The starting design is a 93-residue minibinder, set against a bacterial protein of the pyridoxamine 5'-phosphate oxidase family.

Target: MTLKEYFTTTEGTAVLSTADREGNVNSAIYARPHVMDDGRLAFLMRERLSYANISSNPRAAYLFKENGPGYQGKRLILNKVDESDDQELVESLRRTSHGSKKGDDITRVVYFQVTKELPLVGSGE

Starting binder: GGKSKLEVSVDADKDDDGNLEVNVSVKRTSSDDDDDDSEEEAYYMMAAVQFAMLKSLFKNGGDPSNEKDKEELAKSIRDDALESLESVLKKLQ

In silico complex, binder last:
């Protein structure tokens, strides 16, 4: 099963982790990525600490736990490679269409290359 | 190294669509120079935090409905993350 098929058909809970250049970690719940035809992952990211971190340190770790019993899922090691602030693109990727936005935070599409794919539990270390 | 300290901050809230937003920040304070291996340590710290978040979400059902429940979730994540992080960093030393 490709990552595109996997994230299209599998629901779960996920955490994206980032760090600054000093190794300070930030982790947050993120929705499933959109898998692009070229294999890159696209995330919708607001102007928060995770976004600030990847601007100086492009490495990220994504942990996805499938709904249901047990610890089924994936861990992905990511590297930021591009971004876009095209709001039409952002809205086309948004899975919920409620556009109630407060404050000055801008949502961007951030693209990551998958550098490693690991099972949620087991060897990967 | 005995002066290295961890500060864990957790914020749990819901967005306008009712989706849970949880943010965990870990700051590490050292009395000396940063270690060149800090990237590897950050990776282990990321894993520890990620699993602590999942554990708390499963335990609490993953759907805090009010400010008190959100505060309980945040506290649970912070406590679990600190315990896991301290254990991981101890083993790396």

The binder's second strand pairs with a target strand, binder V22, V24 and V26 making backbone hydrogen bonds to target I29, S27 and V25. Its first helix lies across the target's sheet, presenting M46, Q50, F51, M53, L54 and F58. All structures and binding outcomes here are computed, not measured. Each variant is compared with the baseline, the best design so far.

## Positions 16 and 50

Is the binder predicted to bind better with D to P at position 16 and Q to R at position 50? No, far worse, with no reliable pose. Binder D16 only grazes the target, but Q50 packs against target V15, S17 and L63 and hydrogen-bonds to S17 and the A61 backbone. A long, charged arginine may not fit there, though the proline could also contribute.

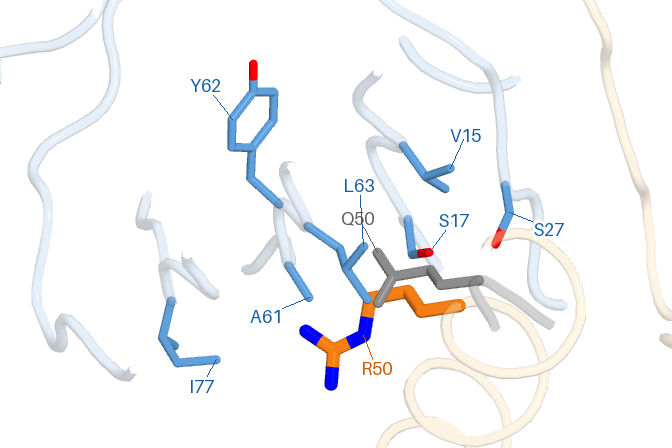
Q to R at position 50 near target V15, S17, A61 and L63, with the old side chain gray, the new orange and target residues blue. Here and below, any dashes link polar atoms that lie close in one sampled model; the text goes by what most predictions agree on, which may be fewer bonds.

## Positions 25, 26 and 39

Would you expect S to W at position 25, V to S at 26 and E to Q at 39 to loosen the hold? Yes, the predicted hold is far looser, and no dependable pose emerges. Tryptophan replaces a hydrogen-bond partner of target N26, serine favors strands less than valine, and glutamine cannot keep the salt bridge to target R59. Any of these could matter.

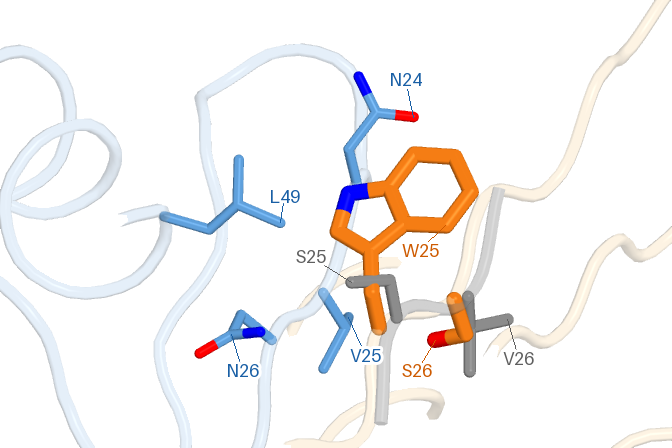
S to W at position 25 and V to S at 26, beside target V25 and N26.

## Positions 24 and 46

Do V to A at position 24 and M to I at 46 leave binding intact? No, predicted binding suffers badly, leaving the pose uncertain. Binder M46 lies across target S17, T18, A19 and V25, where branched isoleucine may fit poorly. Alanine may also weaken the pairing strand.

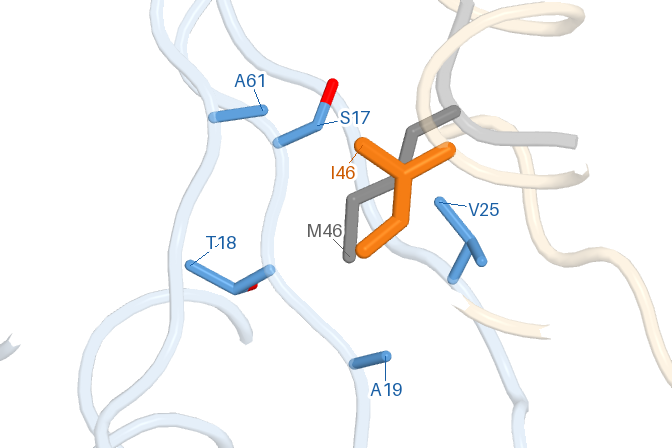
M to I at position 46, by target S17, T18, A19 and V25.

## Positions 49 and 50

Should V to I at position 49 and Q to V at 50 go into affinity maturation? No, they are predicted to undermine binding severely, with no convincing pose. Binder V49 hardly reaches target S27, so suspicion falls on position 50, where valine cannot supply glutamine's side-chain hydrogen bonds.

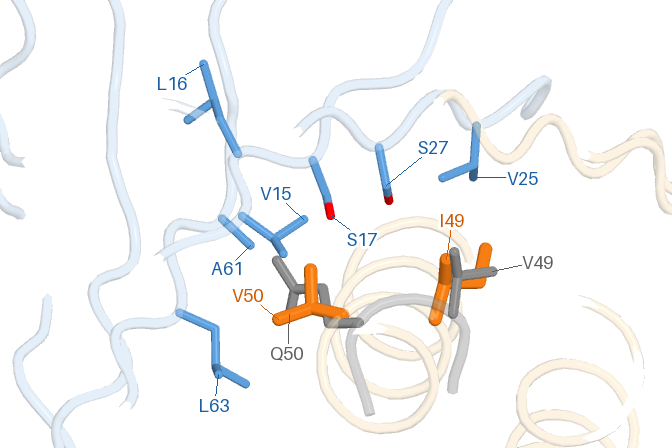
V to I at position 49 and Q to V at 50, near target S17, S27 and A61.

## Positions 44, 46 and 54

Which way do Y to I at position 44, M to N at 46 and L to F at 54 push predicted affinity? Sharply down, and the binder finds no clear placement. Binder Y44 has no lasting contact. More plausibly, asparagine is too short and polar to replace M46, or phenylalanine crowds target L63 and K65, where L54 packs.

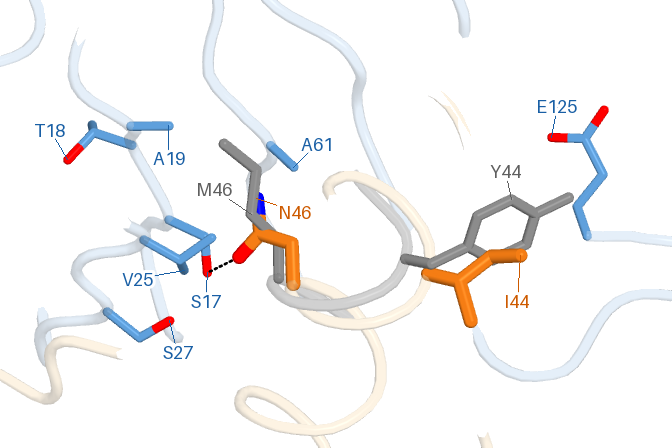
Y to I at position 44 and M to N at 46, with target S17, A19 and V25.

## Positions 49 and 58

Does modelled binding improve with V to Y at position 49 and F to L at 58? No, it is far worse, without a trustworthy pose. Tyrosine adds bulk near target S27, while leucine removes a ring that rests on target K65 and Y71. We cannot separate the two effects.

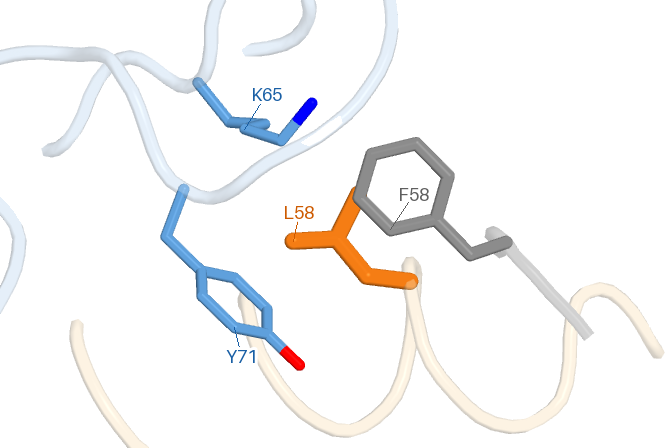
F to L at position 58, beside target K65 and Y71.

## Positions 23 and 25

Would N to E at position 23 and S to N at 25 loosen the hold? No, they are predicted to tighten it. Binder N23 only brushes the target, whereas E23 hydrogen-bonds to target N26 and packs on N26 and A28. Binder N25 keeps serine's bond to N26 and adds one to the target V25 backbone. These gains apparently outweigh losing binder E39's salt bridge and F58's contact with target Y71. Both mutations enter the baseline.

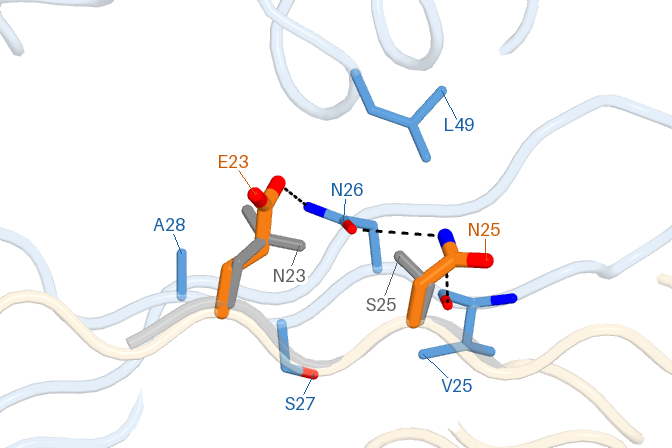
N to E at position 23 and S to N at 25, along target V25, N26 and A28.

## Positions 15, 50 and 51

Does binding survive D to A at position 15, Q to K at 50 and F to K at 51? No, the prediction is far worse and offers no firm pose. Binder D15 makes no stable contact, but both lysines replace residues that pack on target L63. Burying charge there is probably costly.

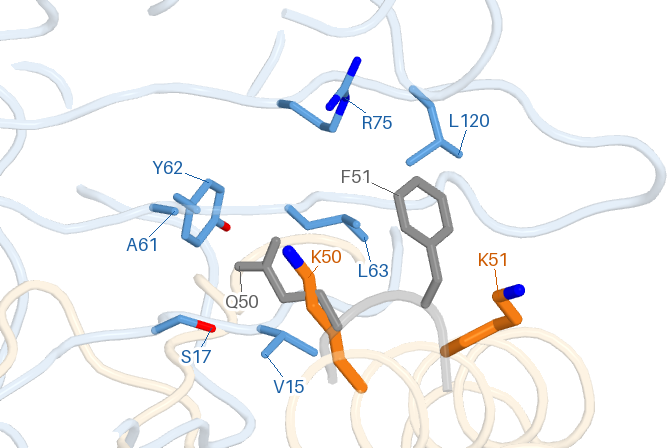
Q to K at position 50 and F to K at 51, overlaid on the earlier pose near target V15, L63 and R75.

## Positions 22, 27 and 51

Are V to R at position 22, K to E at 27 and F to Y at 51 worth keeping? No, predicted binding collapses, along with confidence in the pose. Binder V22 both pairs with and packs on target I29, a hydrophobic neighbor that may suit arginine poorly. The other mutations, near target N24 and L63, are not tested apart here.

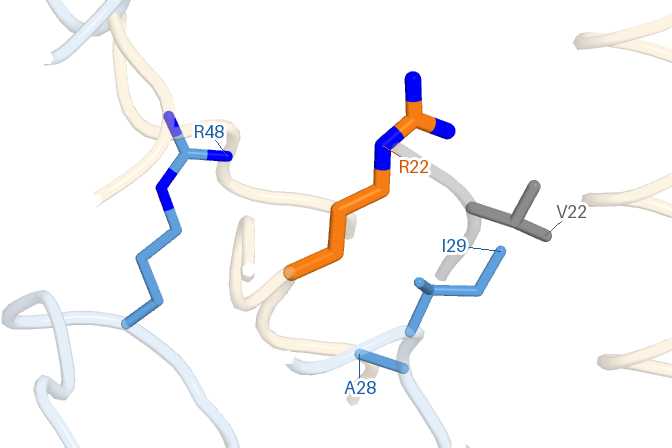
V to R at position 22, overlaid on the earlier pose by target A28, I29 and R48.

## Positions 17, 39 and 51

Do D to T at position 17, E to D at 39 and F to Y at 51 move predicted affinity up or down? Neither, it seems. Binder T17 loses a faint touch on target H98, and D39 just reaches target R59. Binder Y51 stays on target L63, trading R75 for L120. Tyrosine thus looks tolerable, pointing to position 22 or 27 in the previous variant. The baseline stands.

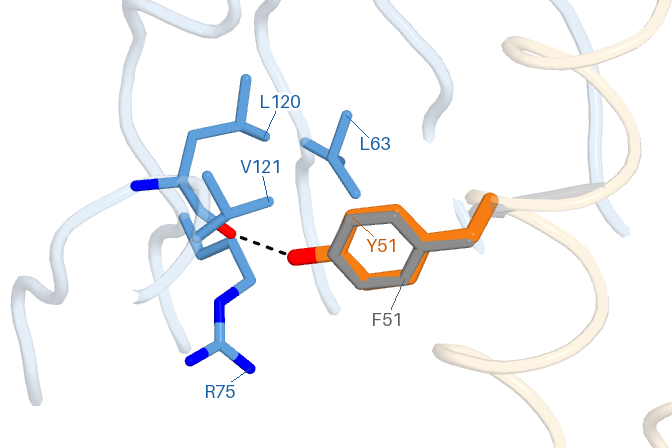
F to Y at position 51, among target L63, R75 and L120.

## Positions 28, 51 and 53

Is binding expected to improve with R to E at position 28, F to N at 51 and M to V at 53? No, it is far worse, and the pose is unresolved. The smaller residues probably give up binder F51's packing on target L63 and M53's on target V15, S27 and A28. The charge reversal beside target N24 may contribute.

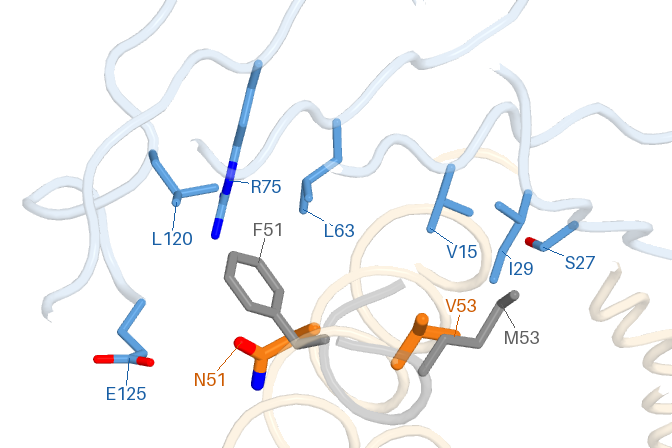
F to N at position 51 and M to V at 53, near target V15, S27 and L63.

## Positions 28, 30 and 47

Would you expect R to H at position 28, S to K at 30 and A to L at 47 to weaken the grip? No, the modelled grip strengthens. Binder H28 retains the backbone hydrogen bond to target N24, while K30 and L47 newly skim target E22 and R75. Elsewhere, binder Y43 gains packing on target A61 and a hydrogen bond to R75, and binder D16 settles against target H98. These indirect gains may explain the result, though no single mutation can be credited. All three join the baseline.

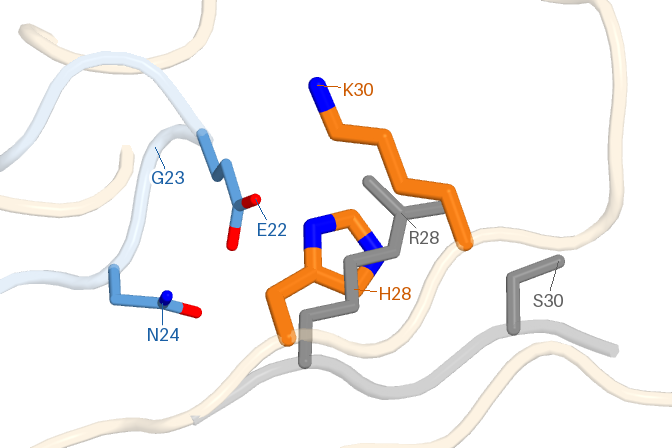
R to H at position 28 and S to K at 30, beside target E22, G23 and N24.

## Positions 22, 27 and 46

Do V to Y at position 22, K to S at 27 and M to Y at 46 preserve binding? No, it is predicted to be badly impaired, with no credible pose. Binder K27 scarcely meets the target, but the tyrosines may overfill the sites against target I29 and A19.

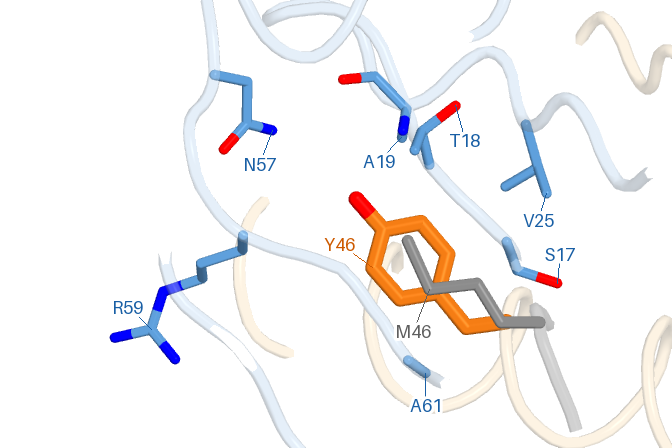
M to Y at position 46, facing target S17, T18, A19 and V25.

## Positions 27 and 51

Should we carry forward K to S at position 27 and F to V at 51? No, they greatly weaken predicted binding. Binder S27 grazes target N24 just as lysine does, but V51 loses the ring's packing on target L63, Y71 and L120. Binder Y43 also lets go of target A61 and R75. The missing ring is the likelier cause.

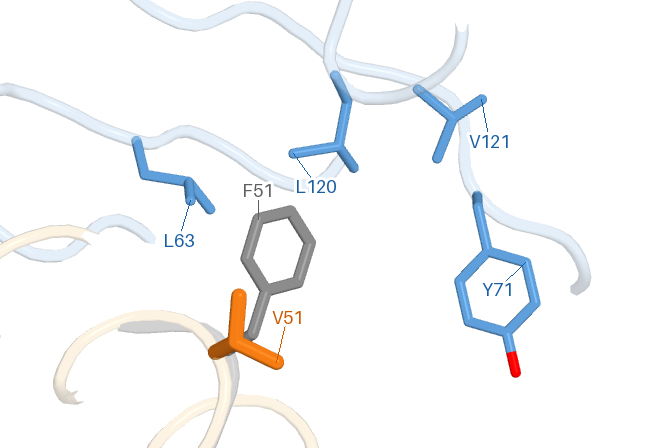
F to V at position 51, with target L63, Y71 and L120.

## Positions 20, 45 and 54

Where do L to D at position 20, M to Y at 45 and L to F at 54 take predicted affinity? Far down, with no settled pose. Aspartate brings charge near target I29, and rings replace the residues packing on target V25 and L63. Phenylalanine at 54 again accompanies a loss, though never alone.

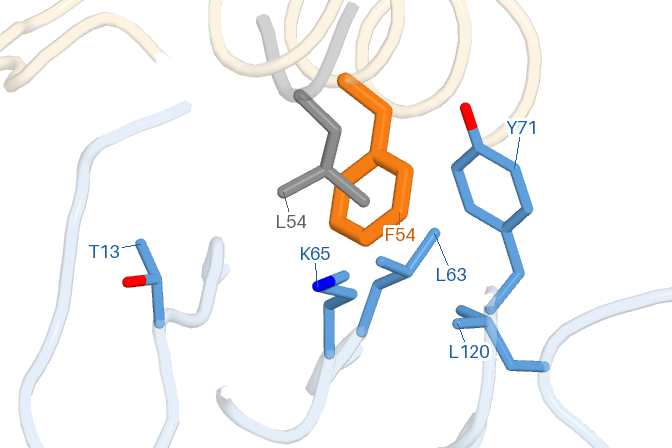
L to F at position 54, next to target L63 and K65.

## Positions 23, 25 and 82

Do E to D at position 23, N to T at 25 and L to E at 82 give better predicted binding? No, worse. Binder D23 and T25 still hydrogen-bond to target N26, but the shorter aspartate loses E23's packing and the salt bridge it makes to target R48 in this baseline. Reach seems to matter, although binder position 82, away from the interface, could affect the fold.

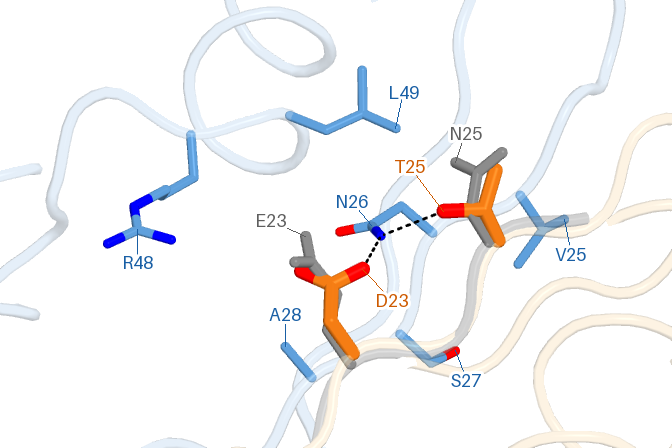
E to D at position 23 and N to T at 25, near target N26, A28 and R48.

## Positions 23, 26 and 39

Might E to K at position 23, V to L at 26 and E to D at 39 loosen the hold? Yes, drastically in the prediction, which yields no secure pose. Aspartate at 39 appears tolerated in an earlier variant. Lysine facing the positive target R48 is the likelier problem, though leucine could disturb pairing with target V25.

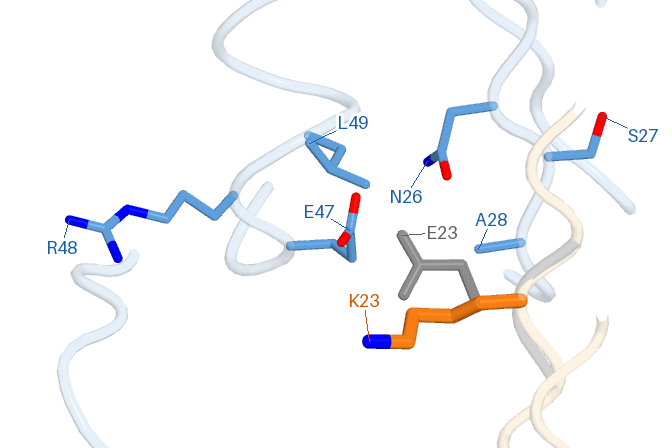
E to K at position 23, by target N26, A28 and R48.

## Positions 35 and 54

Do D to E at position 35 and L to I at 54 leave binding intact? Yes, predicted binding is essentially unchanged. Binder position 35 stays off the target, and I54 packs on target L63 and K65 as leucine does, suggesting that a similar size suffices. The baseline stays.

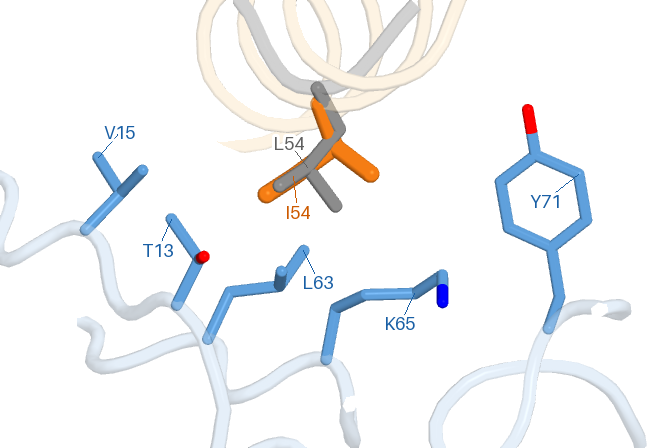
L to I at position 54, against target L63 and K65.

## What the target wants

The best design combines E23, N25, H28, K30 and L47, and its predicted binding is far better than the starting design's.

Final binder: GGKSKLEVSVDADKDDDGNLEVEVNVKHTKSDDDDDDSEEEAYYMMLAVQFAMLKSLFKNGGDPSNEKDKEELAKSIRDDALESLESVLKKLQ

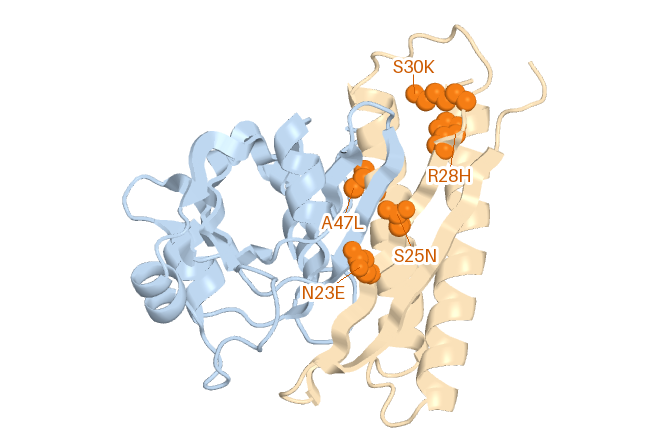
The final complex, with the target pale blue, the binder pale orange and side chains that differ from the start as orange spheres.

Because mutations come in groups, the lessons for single positions are inferences. The predictions favor a binder strand that keeps valines at 22, 24 and 26 paired with the target, glutamate at 23 reaching target N26 and R48, and a small hydrogen-bonding residue such as asparagine at 25.

On the binder's helix, they favor Y43 against target A61 and R75, flexible methionines at 46 and 53, and glutamine at 50 for its hydrogen bonds. Around target L63, they favor an aromatic ring at 51 and leucine or isoleucine at 54, with F58 nearby on target K65. They disfavor positive charge at 23 or 50, small or charged residues at 51, and extra bulk at 22, 46 or 54.